Nanobody recognition of ketopantoate hydroxymethyltransferase

The target is ketopantoate hydroxymethyltransferase from Paenibacillus: MDQEILNDLALHLNSRITKVVLNGVYEITDFIVKEVTASTVVLNFLIPADDVSLVTLIEVKGDNLRISSKPVNVPITSDNLMLETFDITEVTN

The starting nanobody, numbered sequentially rather than by an antibody scheme, is: QLQLVESGGGLVQAGGSMRLSCAASRNIKNFHTGWHRQAPGKQRELVAKIEGKDIDYADSVKGRFTISRDNTKNTVYLQMNSLKVEDTAVYYCAAEPPLKPEEYWGQGTQVTVSS

Co-folded model of the target and the binder:
């Protein structure tokens, strides 16, 4: 599969991402970085310690669409800069 | 740090309408927000609250009061219609982050309903 097609798939995925949701209730829509490099979607966002003390679930979502769901156990004692990536690769044998 | 400032209170005739505003010092879109009131000699009571998409009212104000929030202005509103003398109280704005056990309060605004 050509790199151009992998890049197109990553661009489509990025266009479907609208927010990160913490613990099912805390929505983050203001990304520091939300972009595609080659075939990788890169999300960079801030978790503010003033609003959040413990993260137990990180979801990446679109409009009526769950893209990923990751159980975690991350105490937030200061503002936390998070990086999430989605790499689109071909699997062949 | 969150600061809340209420405004819009004052004197109003029974049957009248009044709108209270609560200006927040920062974005509160994820916060649980609400209005409470305290009449002389009574305990502070919940009037209305927004928690995510859920909106709840005290039975005594249902159908007469409407809570809303404008996240672009960081402001919570309480529209009060068909006011009664028993609605006379100091009205307080409250806000809390959903993922932290803290609660922020304004200083209150007086609403006086005369017959």
């Amino acid at each position: 599969m050509d790199q151009e097609i992998l890049n197109d798939l990553a661009l489509h995925l990025n266009s479907r991402i609208t927010k990160v949701v913490l613990n099912g209730v805390y929505e983050i829509t203001d990304f520091i970085v939300k972009e595609v490099t080659a075939s990788t979607v890169v999300l960079n966002f801030l978790i503010p310690a003033d609003d959040v003390s413990l993260v137990t679930l990180i979801e990446v979502k679109g409009d009526n669409l769950r893209i990923s769901s990751k159980p975690v156990n991350v105490p937030i004692t200061s503002d936390n800069l998070m990086l999430e990536t989605f790499d689109i690769t071909e699997v062949t044998n | 740090q969150l600061q809340l400032v209420e405004s819009g209170g004052g004197l109003v005739q029974a049957g009248g309408s009044m709108r209270l505003s609560c200006a927040a010092s920062r974005n509160i879109k994820n916060f649980h927000t609400g209005w409470h009131r305290q009449a002389p000699g009574k305990q502070r009571e919940l009037v209305a609250k927004i928690e995510g998409k859920d909106i709840d009212y005290a039975d005594s104000v249902k159908g007469r009061f409407t809570i809303s929030r404008d996240n672009t202005k960081n402001t919570v509103y309480l529209q009060m219609n068909s006011l009664k003398v028993e609605d006379t109280a100091v009205y307080y704005c409250a806000a809390e982050p959903p993922l932290k056990p803290e609660e922020y309060w304004g200083q209150g605004t007086q609403v006086t309903v005369s017959s």

All structures and outcomes here are computed, and none has been tested by experiment.

1. Against the starting design, the L99->G variant loses heavily on predicted affinity. L99, in the binder's CDR3 loop, nestles among target L22, N23, V25, Y26 and V52, while its backbone hydrogen-bonds to target S53. With glycine, no reliable complex emerges. The likely cause is the removal of a side chain that covers this largely nonpolar patch, perhaps compounded by a floppier loop. The starting design remains the current lead.

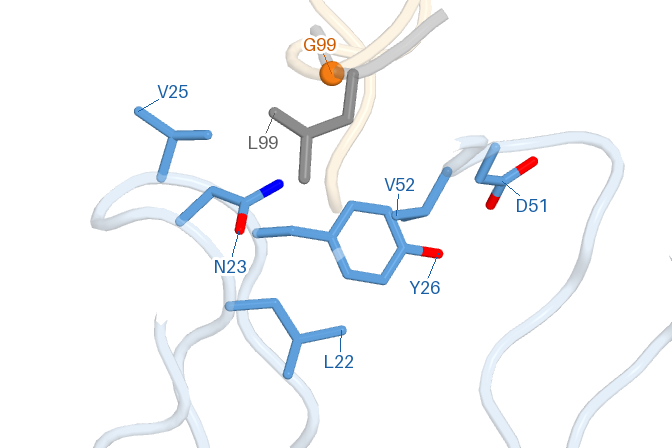
Binder L99->G is shown with target L22, N23, V25, Y26, D51 and V52, with the old side chain in gray, the new one in orange and the target residues in blue. The close-ups each come from a single predicted structure, whose polar contacts are dashed; the text follows the consensus of the predictions, so the two can differ.

2. The L99->F variant's modelled binding falls far short of the current lead's. Phenylalanine keeps the position hydrophobic, yet the binder can no longer be placed on the target with confidence. Nonpolar character alone is apparently insufficient: the surface around target V25, Y26 and V52 may fit leucine's branched tip better than a larger, flat ring. L99 stays.

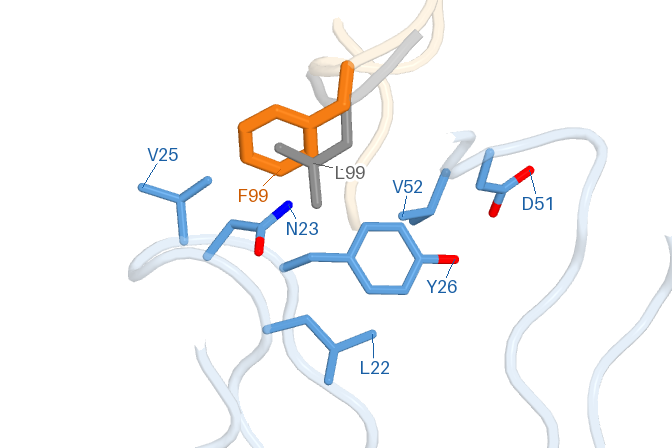
Binder L99->F is shown with target L22, N23, V25, Y26, D51 and V52.

3. The model suggests that H32->Y leaves affinity for the target higher than before. Neither histidine nor tyrosine at this CDR1 position keeps a steady contact with the target, although binder K100, in CDR3, now rests against target D50. The benefit may be indirect, with the larger ring supporting the binding loops, but the contacts do not establish a cause. The Y32 variant becomes the current lead.

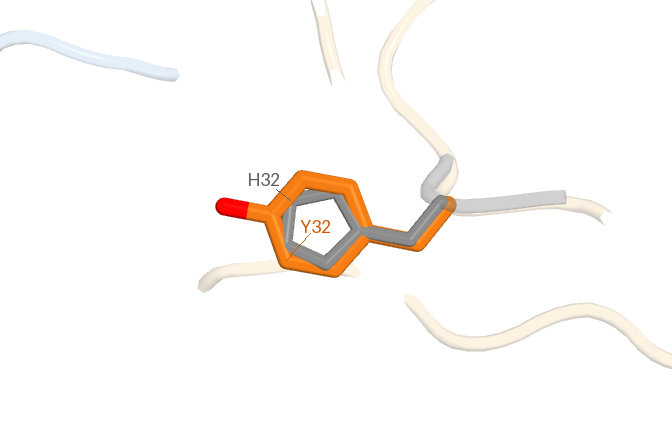
Binder H32->Y is shown, with no target residue near enough to be drawn.

4. Computationally, the binder carrying R26->Y binds much less favorably than the current lead. R26, in CDR1, forms a salt bridge with target D51, part of an acidic loop. The tyrosine variant has no dependable binding geometry. A neutral ring cannot replace arginine's positive charge or flexible reach, which probably accounts for the loss, and R26 is kept.

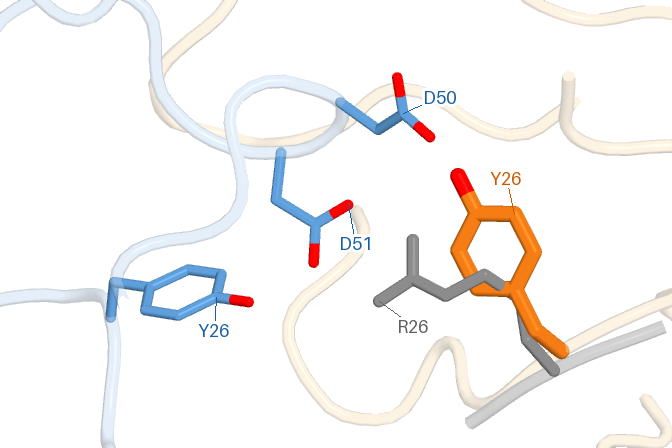
Binder R26->Y is shown with target Y26, D50 and D51.

5. With P98->I in place, predicted binding rises. The CDR3 proline lies against target V25 and Y26, whereas isoleucine touches only V25. Elsewhere, binder K100 gains a backbone-to-backbone hydrogen bond with target D51, and binder F31 loses its contact with that aspartate. Isoleucine is a natural partner for valine, and releasing proline's ring constraint may let the loop settle better. I98 joins Y32 in the current lead.

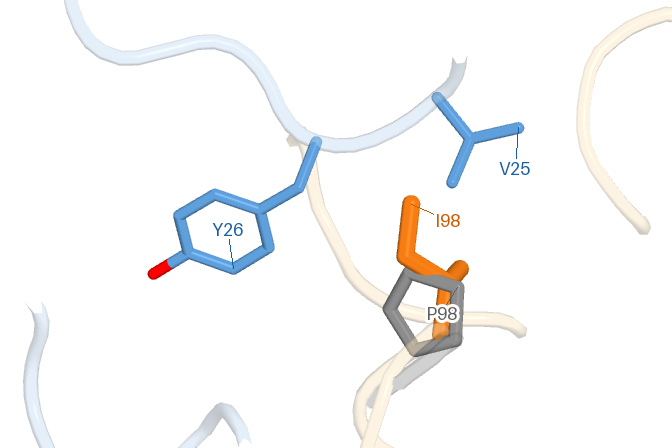
Binder P98->I is shown with target V25 and Y26.

6. Against the current lead, the N30->S variant loses by a wide margin on computed affinity. N30, in CDR1, leans on target Y26 and hydrogen-bonds to the backbone of target E27, both in a strand. Serine leaves the binder's placement uncertain. It can also form hydrogen bonds, but may be too short to reach that backbone while staying against the aromatic residue. N30 is retained.

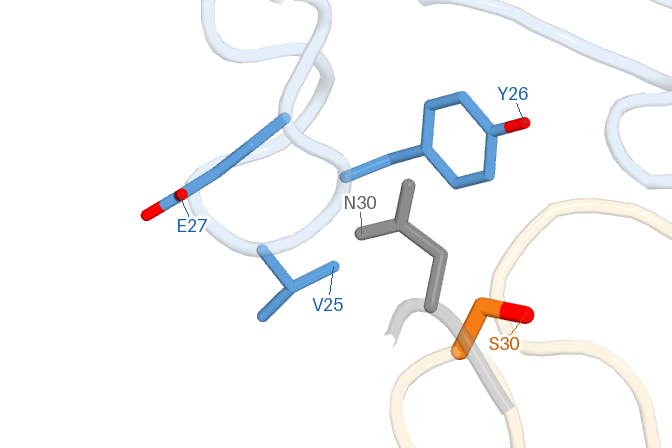
Binder N30->S is shown with target V25, Y26 and E27.

7. The K29->R variant's predicted binding parallels that of the current lead. Lysine at this CDR1 position hydrogen-bonds to target T29. Arginine preserves the bond and also lies against target E27. Both side chains are long, positively charged donors, and they seem to do the same job here. The added contact brings no clear advantage, so K29 stays.

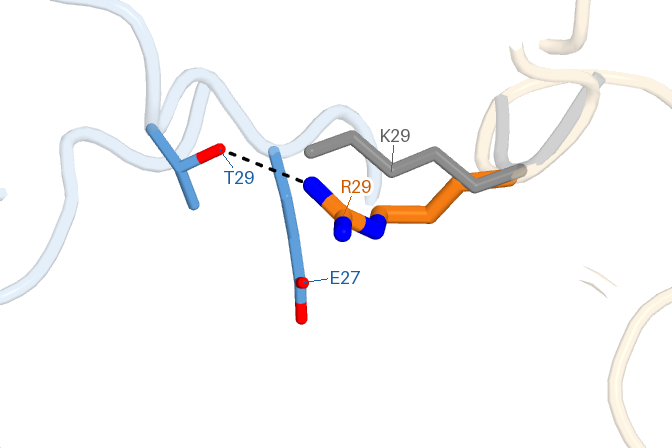
Binder K29->R is shown with target E27 and T29.

8. The model suggests that G52->L leaves affinity about where it was. G52, in CDR2, has no lasting contact with the target, while leucine reaches target V25. The pairing is chemically reasonable, but it may be too peripheral to matter, or offset by the cost of fitting a side chain where there was none. The mutation is not carried forward.

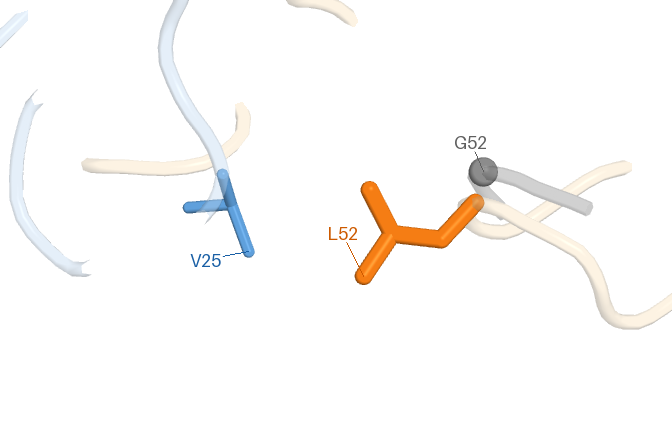
Binder G52->L is shown with target V25.

9. Computationally, the binder carrying P101->E binds more favorably than the current lead. P101, in CDR3, only grazes target S53, and glutamate makes no persistent contact with the target, so direct contacts do not explain the gain. Replacing proline may relax the backbone beside binder L99 and K100, or glutamate may simply suit a position facing water. E101 joins Y32 and I98 in the current lead.

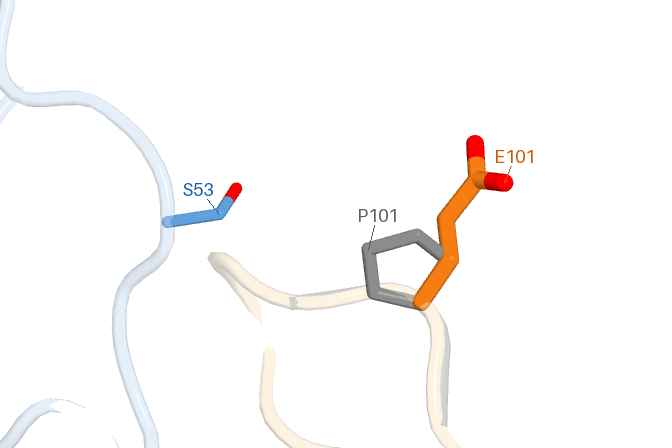
Binder P101->E is shown with target S53.

10. With G52->L in place, now alongside E101, modelled binding stays level. Leucine again meets target V25, which glycine does not reach. The change in CDR3 has evidently not made this CDR2 contact more valuable, and the current lead keeps G52.

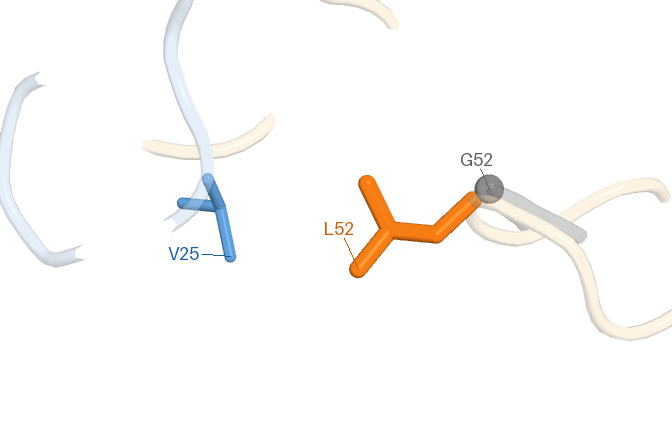
Binder G52->L is shown beside target V25.

11. Against the current lead, the K29->R variant, retried with E101 present, roughly ties on predicted affinity. This time lysine both touches target E27 and hydrogen-bonds to target T29, while arginine keeps only the hydrogen bond. The E27 contact thus appears with arginine in trial 7 and disappears with it here, without a clear effect either way, which suggests that it contributes little. K29 is kept.

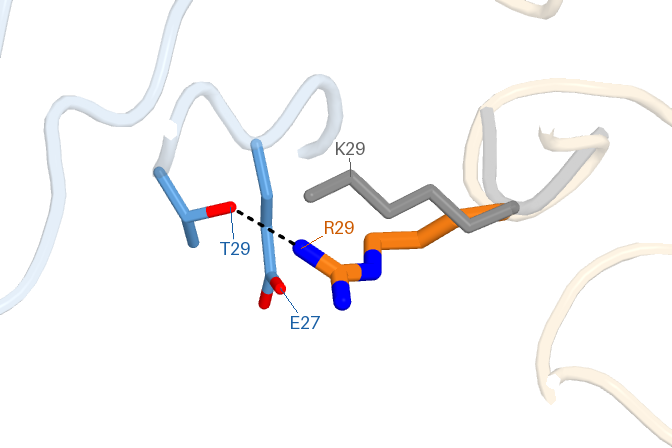
Binder K29->R is shown beside target E27 and T29.

12. The L99->V variant greatly underperforms the current lead in computed binding. Where leucine spans target L22, N23, V25, Y26 and V52, valine yields no trustworthy complex. It is shorter and branches next to the backbone, so it may fail to reach into the patch or may disturb the backbone bonds to target S53. Together with glycine and phenylalanine, it points to a need for leucine's particular size and shape. L99 remains.

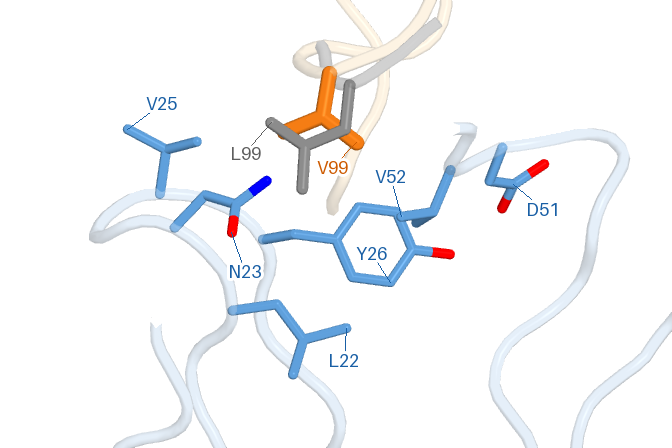
Binder L99->V is shown with target L22, N23, V25, Y26, D51 and V52.

13. The model suggests that K100->L leaves affinity far lower than before. The CDR3 lysine hydrogen-bonds to the backbone of target A49 and lies along target D51 and V52. Leucine retains only the D51 contact. Its binder neighbor L99 also loses contact with target L22 and its backbone bonds to target S53. Lysine therefore seems to hold this stretch of CDR3 in place, with a positive, hydrogen-bonding tip that suits the acidic loop. K100 stays.

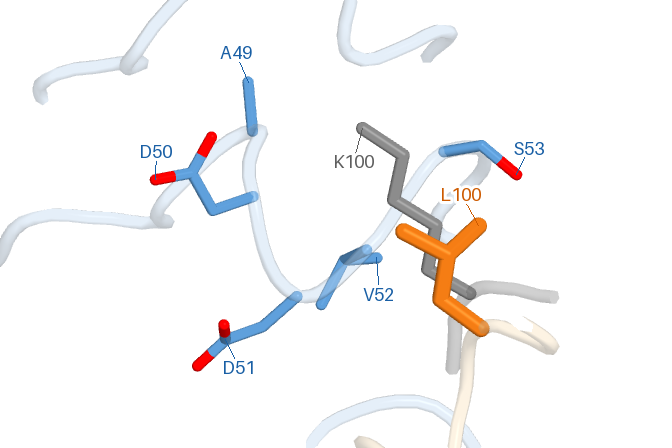
Binder K100->L is shown with target A49, D50, D51, V52 and S53.

14. Computationally, the binder carrying P97->S binds far less favorably than the current lead. P97, in CDR3, sits against target D51, and the serine variant finds no well-defined position on the target. The ring probably supplies both a packing surface and a backbone restraint that directs the following residues toward their partners. Unlike the prolines at binder positions 98 and 101, this one is retained.

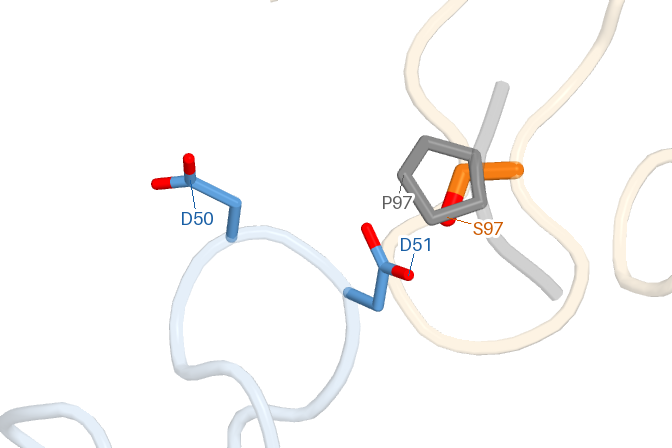
Binder P97->S is shown with target D50 and D51.

15. With N30->D in place, predicted binding falls sharply. Asparagine contacts target Y26 and the backbone of E27, whereas aspartate gives no convincing bound arrangement. Although nearly the same shape, aspartate cannot donate a side-chain hydrogen bond, and it brings a negative charge close to target E27. Read alongside serine, this suggests that the site needs both the reach and the neutral donor group of asparagine. N30 is kept.

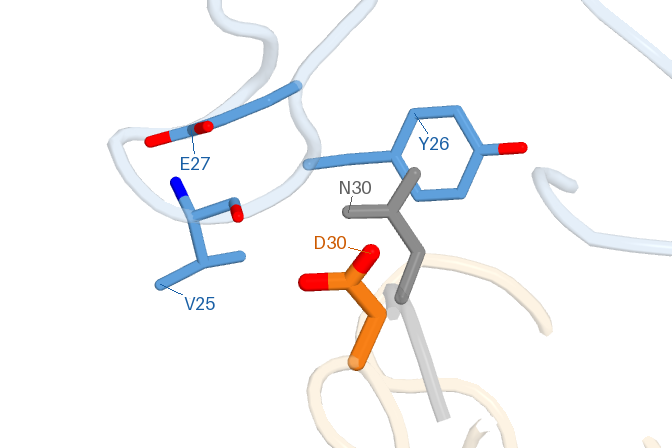
Binder N30->D is shown with target V25, Y26 and E27.

16. Against the current lead, the R26->L variant loses badly on modelled affinity. Leucine cannot form arginine's salt bridge with target D51, and the prediction no longer settles on a credible complex. As with tyrosine, the missing positive charge is the likely cause, since a hydrocarbon offers a carboxylate little in return for displacing water. R26 remains.

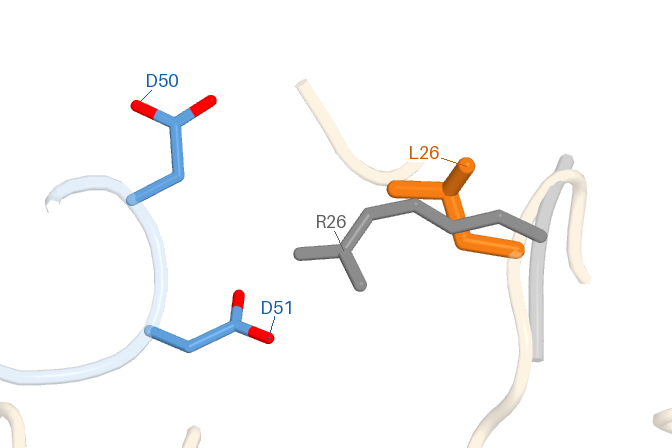
Binder R26->L is shown with target D50 and D51.

17. The R26->Q variant's predicted binding trails far behind the current lead's. Glutamine only brushes target D51, in place of the salt bridge. The backbone of binder Q1, in the framework, also loses a hydrogen bond to target D50, and a contact gained between binder K100 and D50 does not compensate. Aromatic, aliphatic and polar replacements all fare poorly, suggesting that arginine's charge and length are what matter. R26 is retained.

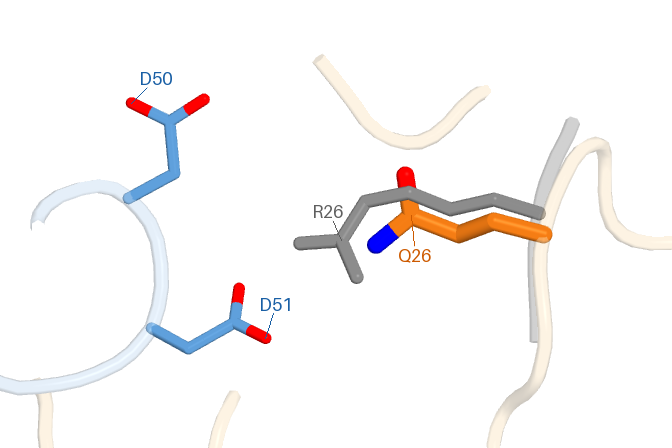
Binder R26->Q is shown with target D50 and D51.

The best design overall carries H32->Y, P98->I and P101->E. It is predicted to bind far better than the starting design, with moderate confidence in the modelled interface. Its sequence is: QLQLVESGGGLVQAGGSMRLSCAASRNIKNFYTGWHRQAPGKQRELVAKIEGKDIDYADSVKGRFTISRDNTKNTVYLQMNSLKVEDTAVYYCAAEPILKEEEYWGQGTQVTVSS

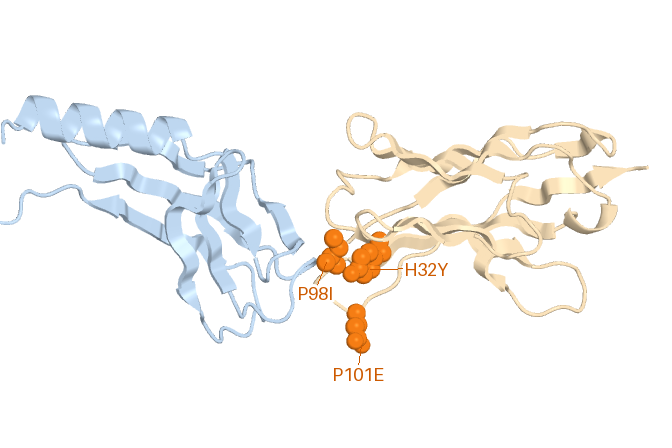
The whole final complex is shown with the target in pale blue, the binder in pale orange and the side chains that differ from the start as orange spheres.

The predictions favor a binder that fits the target's nonpolar patch closely and meets the adjoining acidic loop with positive charge. Binder position 99 calls for leucine, covering target L22, N23, V25, Y26 and V52 while its backbone bonds to S53. At the acidic loop, binder R26 pairs with target D51, binder K100 bonds to the backbone of target A49, and binder P97 presents a rigid ring to D51. Along the target strand, binder N30 supplies a neutral amide beside Y26 and the backbone of E27.

Around this core, the predictions prefer isoleucine at binder position 98, against target V25, along with tyrosine at binder position 32 and glutamate at 101, both of which seem to act indirectly. Lysine and arginine serve about equally at binder position 29, and extra contact from leucine at 52 brings no evident gain. The predictions argue against neutral replacements for binder R26 or K100, smaller or aromatic side chains at 99, a shorter or acidic residue at 30, and the exchange of P97 for a flexible serine.